Client: The target is the bacterial ribonuclease P protein component: MLPFKNRLTRKKDHEQVQKLGNFVSLDNIAIKFMPNDLRDVRVGIVVGLKYSKKAVERNLVKRMIREIVQAELKNMEKGVDIVIMARKREEEKTRNINFKKNIQEALTRGQLLIKTKEKI

The starting nanobody is: QVQLVESGGGSVQAGGSLRLSCAASGQTFKLFGYGWFRQAPGKEREGVAALNKLDGSTYYADSVKGRFTVSLDNAKNTVYLQMNSLKPEDTALYYCAASWNANLGSLSPSAMNYWGQGTQVTVSA

Here is the predicted structure of the unmutated complex.
């Protein structure tokens, strides 16, 4: 479960990130992100009707993504608002084993992970 | 906090070439867009070229298409503007700019969050 300070909870803030944020899309995951004026990262998770009409399935995926993000929080750059969106792909119909890998890669492409062991 | 430092300006005769450089330092992980702008005396600052760091897309003002090329050396956090076939009307103070937003196709100065101090380019007939 994400700490309250790391949740993007206000509708206005969520909509602003979705409207104005930078976009990275990778397989079954897309992210939008933009700077905030805080010293923390705030995360919103969207699993909509286009992903699944079944509320049970949407809630399961939402919990899965939340757990993956919670494990990454200490490694994420501060001062960013992020919305993570689940997307349905043909391959995903049979398996969803790539959520963790795809979220980690999307965060890397968006430069949202702290570089700890990079260069000299 | 981000700093941008331009270099490579100077004087050249029409038809010549120059390459401008812009070294970015500080919190560069926030930067996803780079742009070059110019301002001639008595004119408004106008967009010249921009680069989307996330997908590598480039954008150019119609007046410079085919003559100018923007590029990024990501390892050095340095943005370049290669200017070929220079004309006297290219004479201006050239500014490097950067944005946290990668979508710079409008070439608008208002989309930029950080600015350099500028480097003079003078093209004589």
């Amino acid at each position: 479960m994400l700490p309250f300070k790391n949740r993007l909870t206000r509708k206005k803030d969520h909509e602003q990130v979705q409207k104005l944020g930078n976009f990275v899309s990778l397989d079954n995951i897309a992210i939008k992100f933009m700077p905030n004026d805080l010293r923390d990262v705030r995360v919103g998770i969207v699993v909509g009707l286009k992903y699944s009409k079944k509320a049970v399935e949407r809630n399961l995926v939402k919990r899965m993504i939340r757990e993956i993000v919670q494990a990454e929080l200490k490694n994420m750059e501060k001062g960013v608002d992020i919305v993570i969106m689940a997307r349905k792909r043909e391959e995903e119909k049979t398996r969803n084993i790539n959520f963790k890998k795809n979220i980690q890669e999307a965060l890397t492409r968006g430069q949202l992970l702290i570089k700890t062991k990079e260069k000299i | 906090q981000v700093q941008l430092v331009e270099s490579g300006g100077g004087s050249v005769q029409a038809g010549g070439s120059l390459r401008l450089s812009c070294a970015a330092s500080g919190q560069t992980f926030k930067l996803f867009g780079y742009g070059w702008f110019r301002q001639a005396p008595g004119k408004e600052r106008e967009g010249v070229a921009a680069l989307n760091k996330l997908d590598g897309s480039t954008y150019y003002a119609d007046s410079v298409k085919g003559r100018f090329t923007v590029s990024l050396d990501n390892a050095k956090n340095t943005v370049y503007l290669q200017m070929n076939s220079l004309k006297p009307e290219d004479t201006a103070l050239y500014y490097c700019a950067a944005s946290w937003n990668a979508n710079l196709g409008s070439l608008s100065p208002s989309a930029m969050n950080y600015w350099g101090q500028g480097t003079q380019v003078t093209v004589s007939a």

Consultant: Every structure and every change in binding discussed here comes from prediction, not measurement.

Client: Numbering sequentially along each chain, what does A102V in the binder's CDR3 do?

Consultant: It is inferior by the score. Ala102 forms a backbone hydrogen bond with the target's Asn22, whereas the valine variant has no reliable placement. A branched side chain may crowd that close approach.

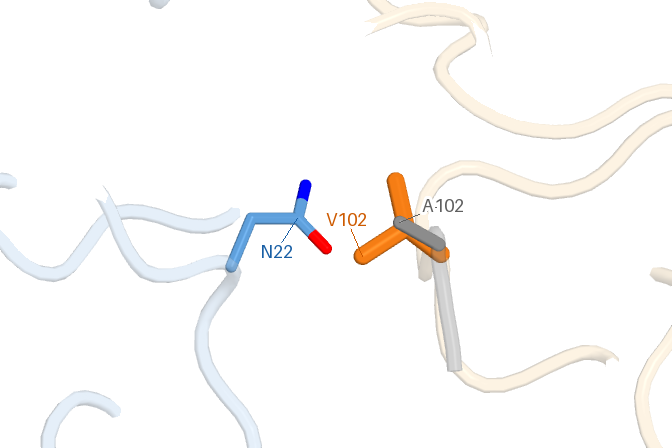
A102V beside target Asn22, with the old side chain gray, the new one orange and the target blue. Dashes in these pictures mark polar contacts in a single prediction; some don't hold up in repeat predictions, and the text doesn't count them.

Client: What about F32W/L54F, in CDR1 and CDR2?

Consultant: By the score, this variant is far inferior. The parent's Phe32 rests against target Asn22, Phe33, Gly110 and Gln111, and its Leu54 against Asn22. With both enlarged, the binding position becomes uncertain. Crowding is plausible, but neither substitution can be singled out.

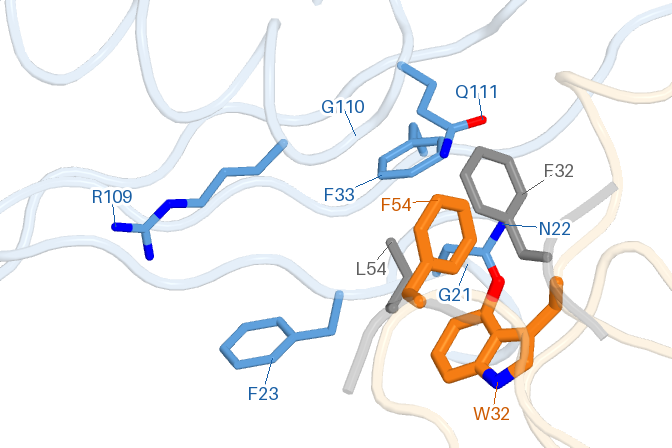
F32W/L54F near target Asn22, Phe33, Gly110 and Gln111.

Client: And A102M/M112Y, both in CDR3?

Consultant: The pair is inferior by the score and yields no dependable complex. The binder's Met112 has no consistent target contact, so suspicion falls on replacing Ala102, though the effects are not separated.

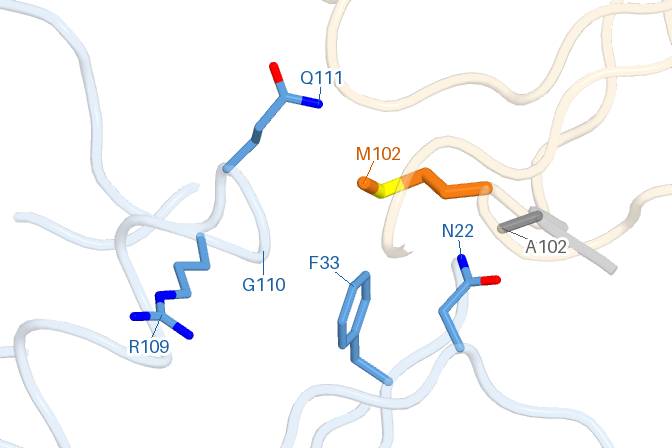
A102M near target Asn22 and Phe33, with the variant overlaid on the parent's pose.

Client: How does F29L/L54I fare?

Consultant: It too is inferior by the score. In the parent, Phe29 of CDR1 lies against target Glu77 and Leu54 against Asn22. Both positions stay hydrophobic, yet the docking becomes doubtful, so shape may matter at either.

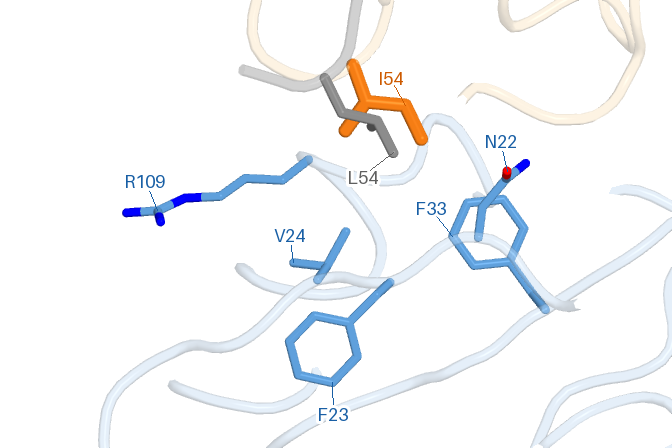
L54I near target Asn22, Val24 and Phe33.

Client: What happens with N101A in CDR3?

Consultant: This variant is superior by the score and becomes the parent. Asn101 hydrogen-bonds to the backbone of target Leu20, while alanine only grazes Asn22. The binder's Lys53 also loses its hydrogen bond to target Gln111. These losses do not explain the gain.

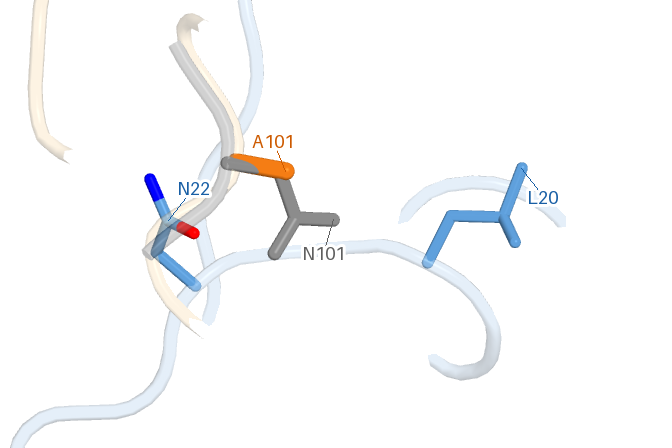
N101A beside target Leu20 and Asn22.

Client: With Ala101 in place, what does A102G do?

Consultant: The result is far inferior by the score, with no trustworthy pose. Glycine could still make the backbone bond to target Asn22, but may leave the loop too flexible. Given the valine result, alanine seems to balance small size with restraint.

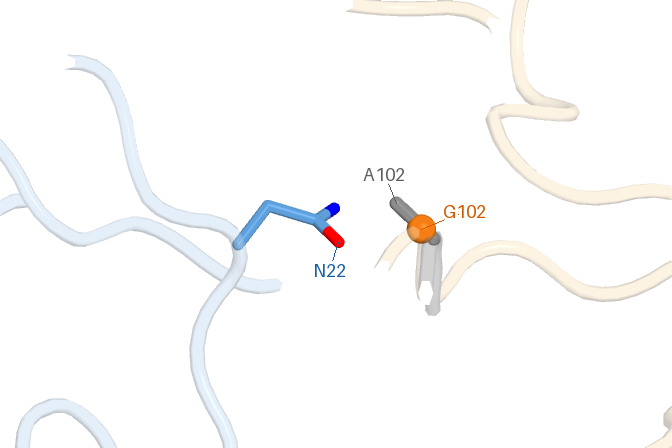
A102G beside target Asn22.

Client: What of L54W/W100S?

Consultant: By the score it is far inferior. The parent's Leu54 sits against target Asn22, Val24 and Phe33. Its Trp100, in CDR3, covers Leu20, Asn22, Met34 and Pro35 and makes a backbone hydrogen bond to Asn22. The variant cannot be placed reliably. Losing the broad indole ring, adding bulk at 54, or both could be responsible.

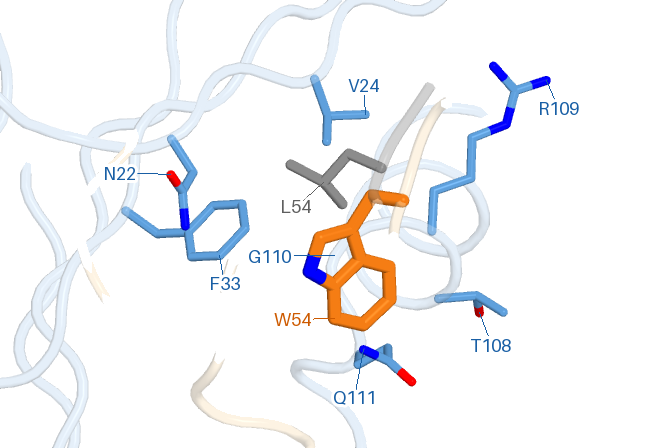
L54W near target Asn22, Val24 and Phe33, with the variant overlaid on the parent's pose.

Client: And L54I alone?

Consultant: It is inferior by the score. Isoleucine meets the same target residues as leucine, Asn22, Val24 and Phe33, and the binder's Lys53 gains contact with target Gln111. The contacts offer no explanation, though branching nearer the backbone may fit less comfortably.

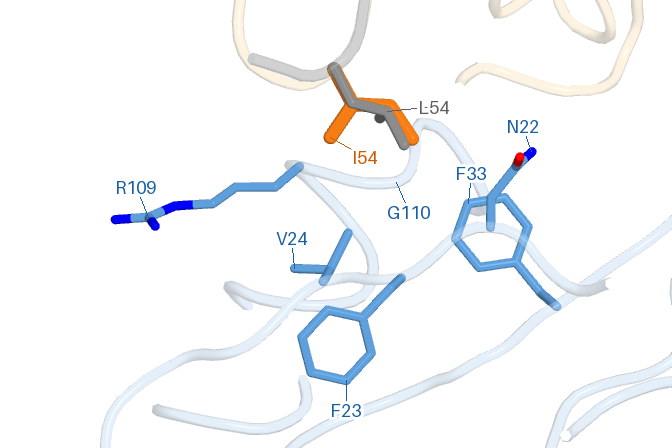
L54I against target Asn22, Val24 and Phe33.

Client: How does F29R compare?

Consultant: It is superior by the score and is carried forward. Where phenylalanine merely leans on target Glu77, arginine forms a salt bridge with it and also lies along Lys115. The binder's Lys30 gains a hydrogen bond to the backbone of target Lys78. A positive charge probably suits the acidic Glu77 better than a nonpolar ring does.

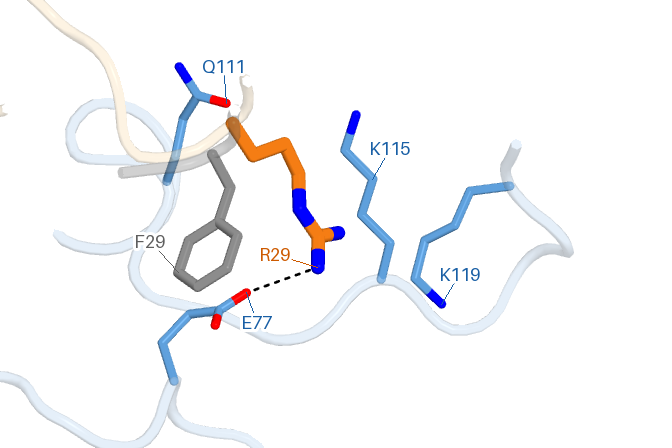
F29R near target Glu77, Gln111 and Lys115.

Client: From that parent, what about R29S?

Consultant: Serine is inferior by the score. The salt bridge to target Glu77 disappears, leaving only faint contact with Gln111 and Lys115. Polarity without reach or charge appears insufficient.

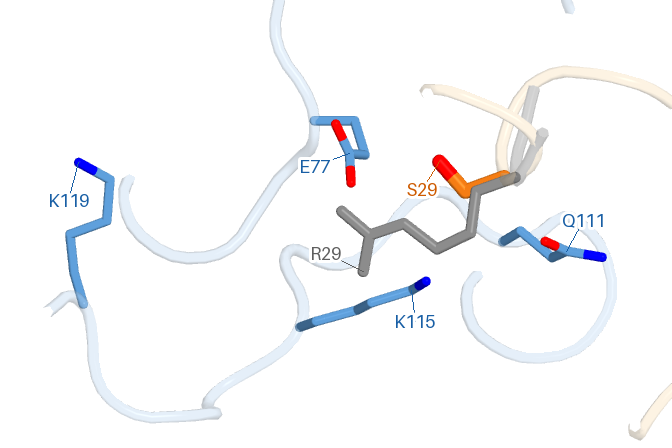
R29S near target Glu77, Gln111 and Lys115.

Client: And K30A, next door in CDR1?

Consultant: That variant is far inferior by the score. Lys30 hydrogen-bonds to the backbone of target Lys78, and with alanine the whole arrangement is uncertain. A methyl group may be too short to anchor this part of the loop.

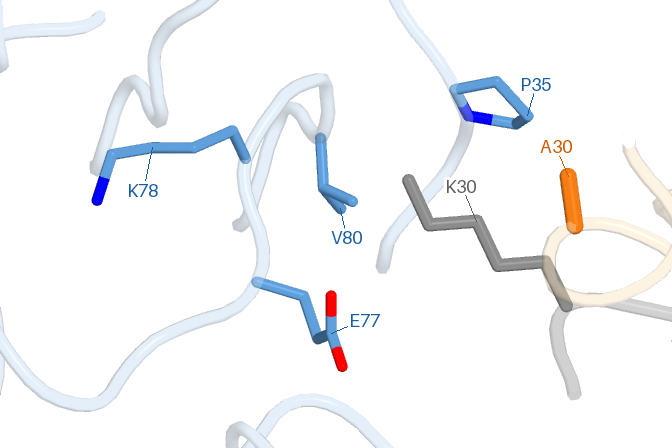
K30A near target Glu77, Lys78 and Val80.

Client: What does F32Q do?

Consultant: By the score, glutamine is far inferior. The parent's Phe32 nestles against target Phe33, Gly110 and Gln111, while the variant has no convincing pose. A flexible polar amide is probably a poor replacement for a flat hydrophobic ring here.

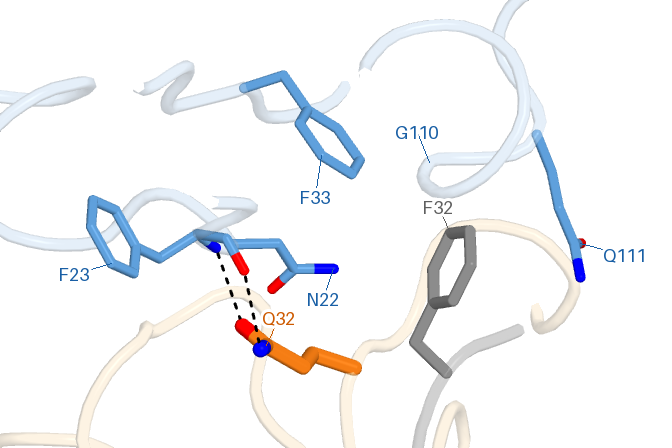
F32Q near target Phe33, Gly110 and Gln111.

Client: How about R29I?

Consultant: It is inferior by the score. Like serine, isoleucine gives up the salt bridge to target Glu77 and just brushes Gln111 and Lys115. Since phenylalanine also trails arginine, the position seems to reward a long, positive side chain over hydrophobic bulk.

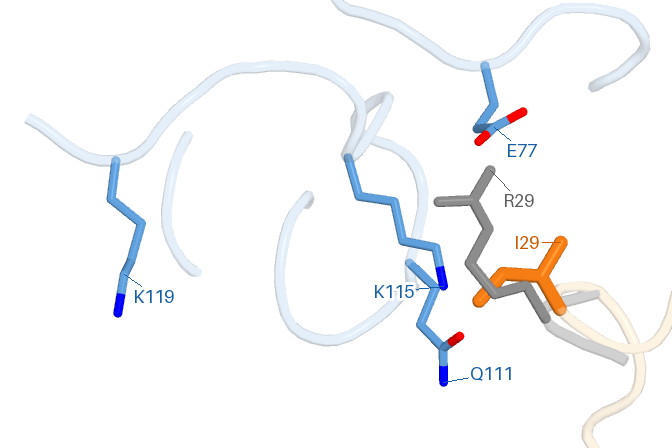
R29I near target Glu77, Gln111 and Lys115.

Client: And K30Y?

Consultant: Tyrosine is far inferior by the score. It still hydrogen-bonds to the backbone of target Lys78 and adds contact with Pro35 and Val80. The binder's Arg29 gains packing against target Glu77, and Leu54 against Gly110 and Gln111, but Phe32 loses touch with Gly110. The ring may shift the loops unfavorably, although the contacts hardly account for so large a drop.

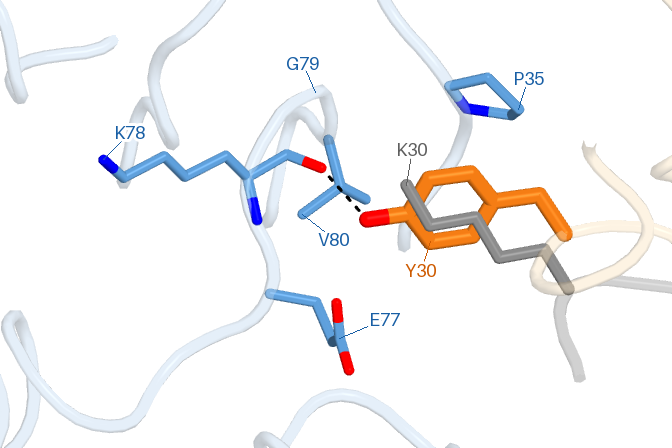
K30Y near target Pro35, Lys78 and Val80.

Client: What happens with K30Q/A101K?

Consultant: This pair is superior by the score and becomes the parent. In place of lysine's bond to the backbone of target Lys78, Gln30 hydrogen-bonds to the backbones of Gly110 and Gln111 and rests against Glu77 and Val80. Its amide can both donate and accept hydrogen bonds, which may suit exposed backbone. Lys101, like alanine, only skims target Asn22. The contacts point toward Gln30, but neither substitution is tested alone.

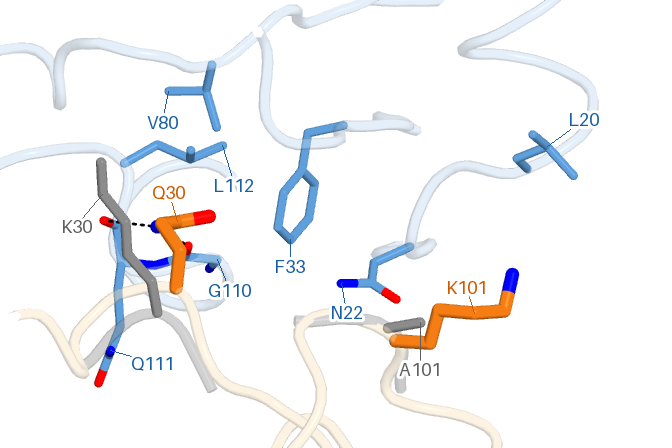
K30Q/A101K near target Asn22, Val80, Gly110 and Gln111.

Client: And F32N?

Consultant: Asparagine is far inferior by the score. Phe32's packing against target Phe33, Gly110 and Gln111 gives way to an unreliable pose. As with glutamine, the likely cause is the loss of an aromatic surface.

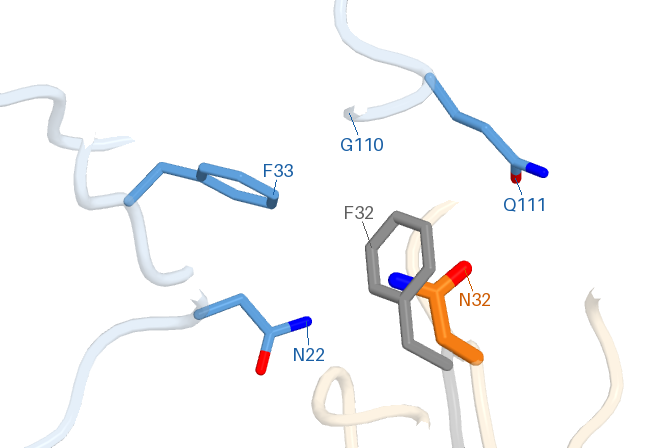
F32N near target Phe33, Gly110 and Gln111.

Client: Which design is best overall?

Consultant: The K30Q/A101K variant, which differs from the start by F29R/K30Q/N101K. It is far superior to the start by the score, and its interface is predicted with confidence. Its sequence is: QVQLVESGGGSVQAGGSLRLSCAASGQTRQLFGYGWFRQAPGKEREGVAALNKLDGSTYYADSVKGRFTVSLDNAKNTVYLQMNSLKPEDTALYYCAASWKANLGSLSPSAMNYWGQGTQVTVSA

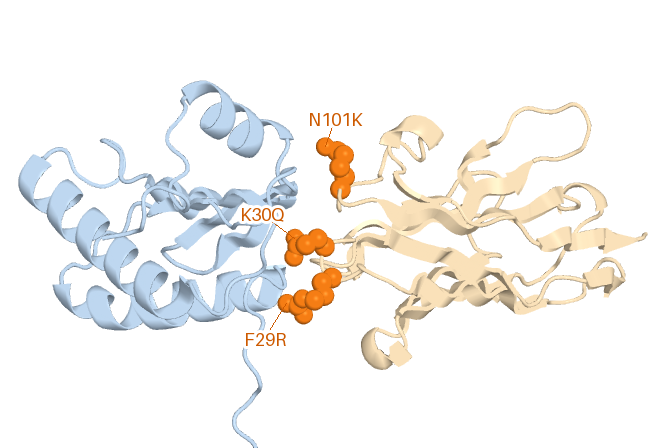
The final complex, with the target pale blue, the binder pale orange and the side chains that differ from the start as orange spheres.

Client: What does this target want from a binder?

Consultant: The predictions favor long polar side chains at binder positions 29 and 30. In the final design, Arg29 forms a salt bridge with target Glu77 and hydrogen-bonds to the backbones of Gln111 and Leu113, while Gln30 engages the backbones of Gly110 and Gln111. Lys53 in CDR2 also hydrogen-bonds to Gln111 there, though it is never varied.

Around target Phe33, they favor hydrophobic side chains of particular shapes: phenylalanine at binder position 32 and leucine at 54. In CDR3, Trp100 and Ala102 hold target Asn22 through backbone hydrogen bonds, with the tryptophan also covering Leu20, Met34 and Pro35, although its importance is not isolated. Position 101 makes little contact and appears more tolerant.

The predictions disfavor uncharged residues at 29, alanine or tyrosine at 30, polar amides at 32, isoleucine at 54, and glycine or valine at 102. Larger residues at 32 and 54 also look risky, though that evidence comes only from paired substitutions.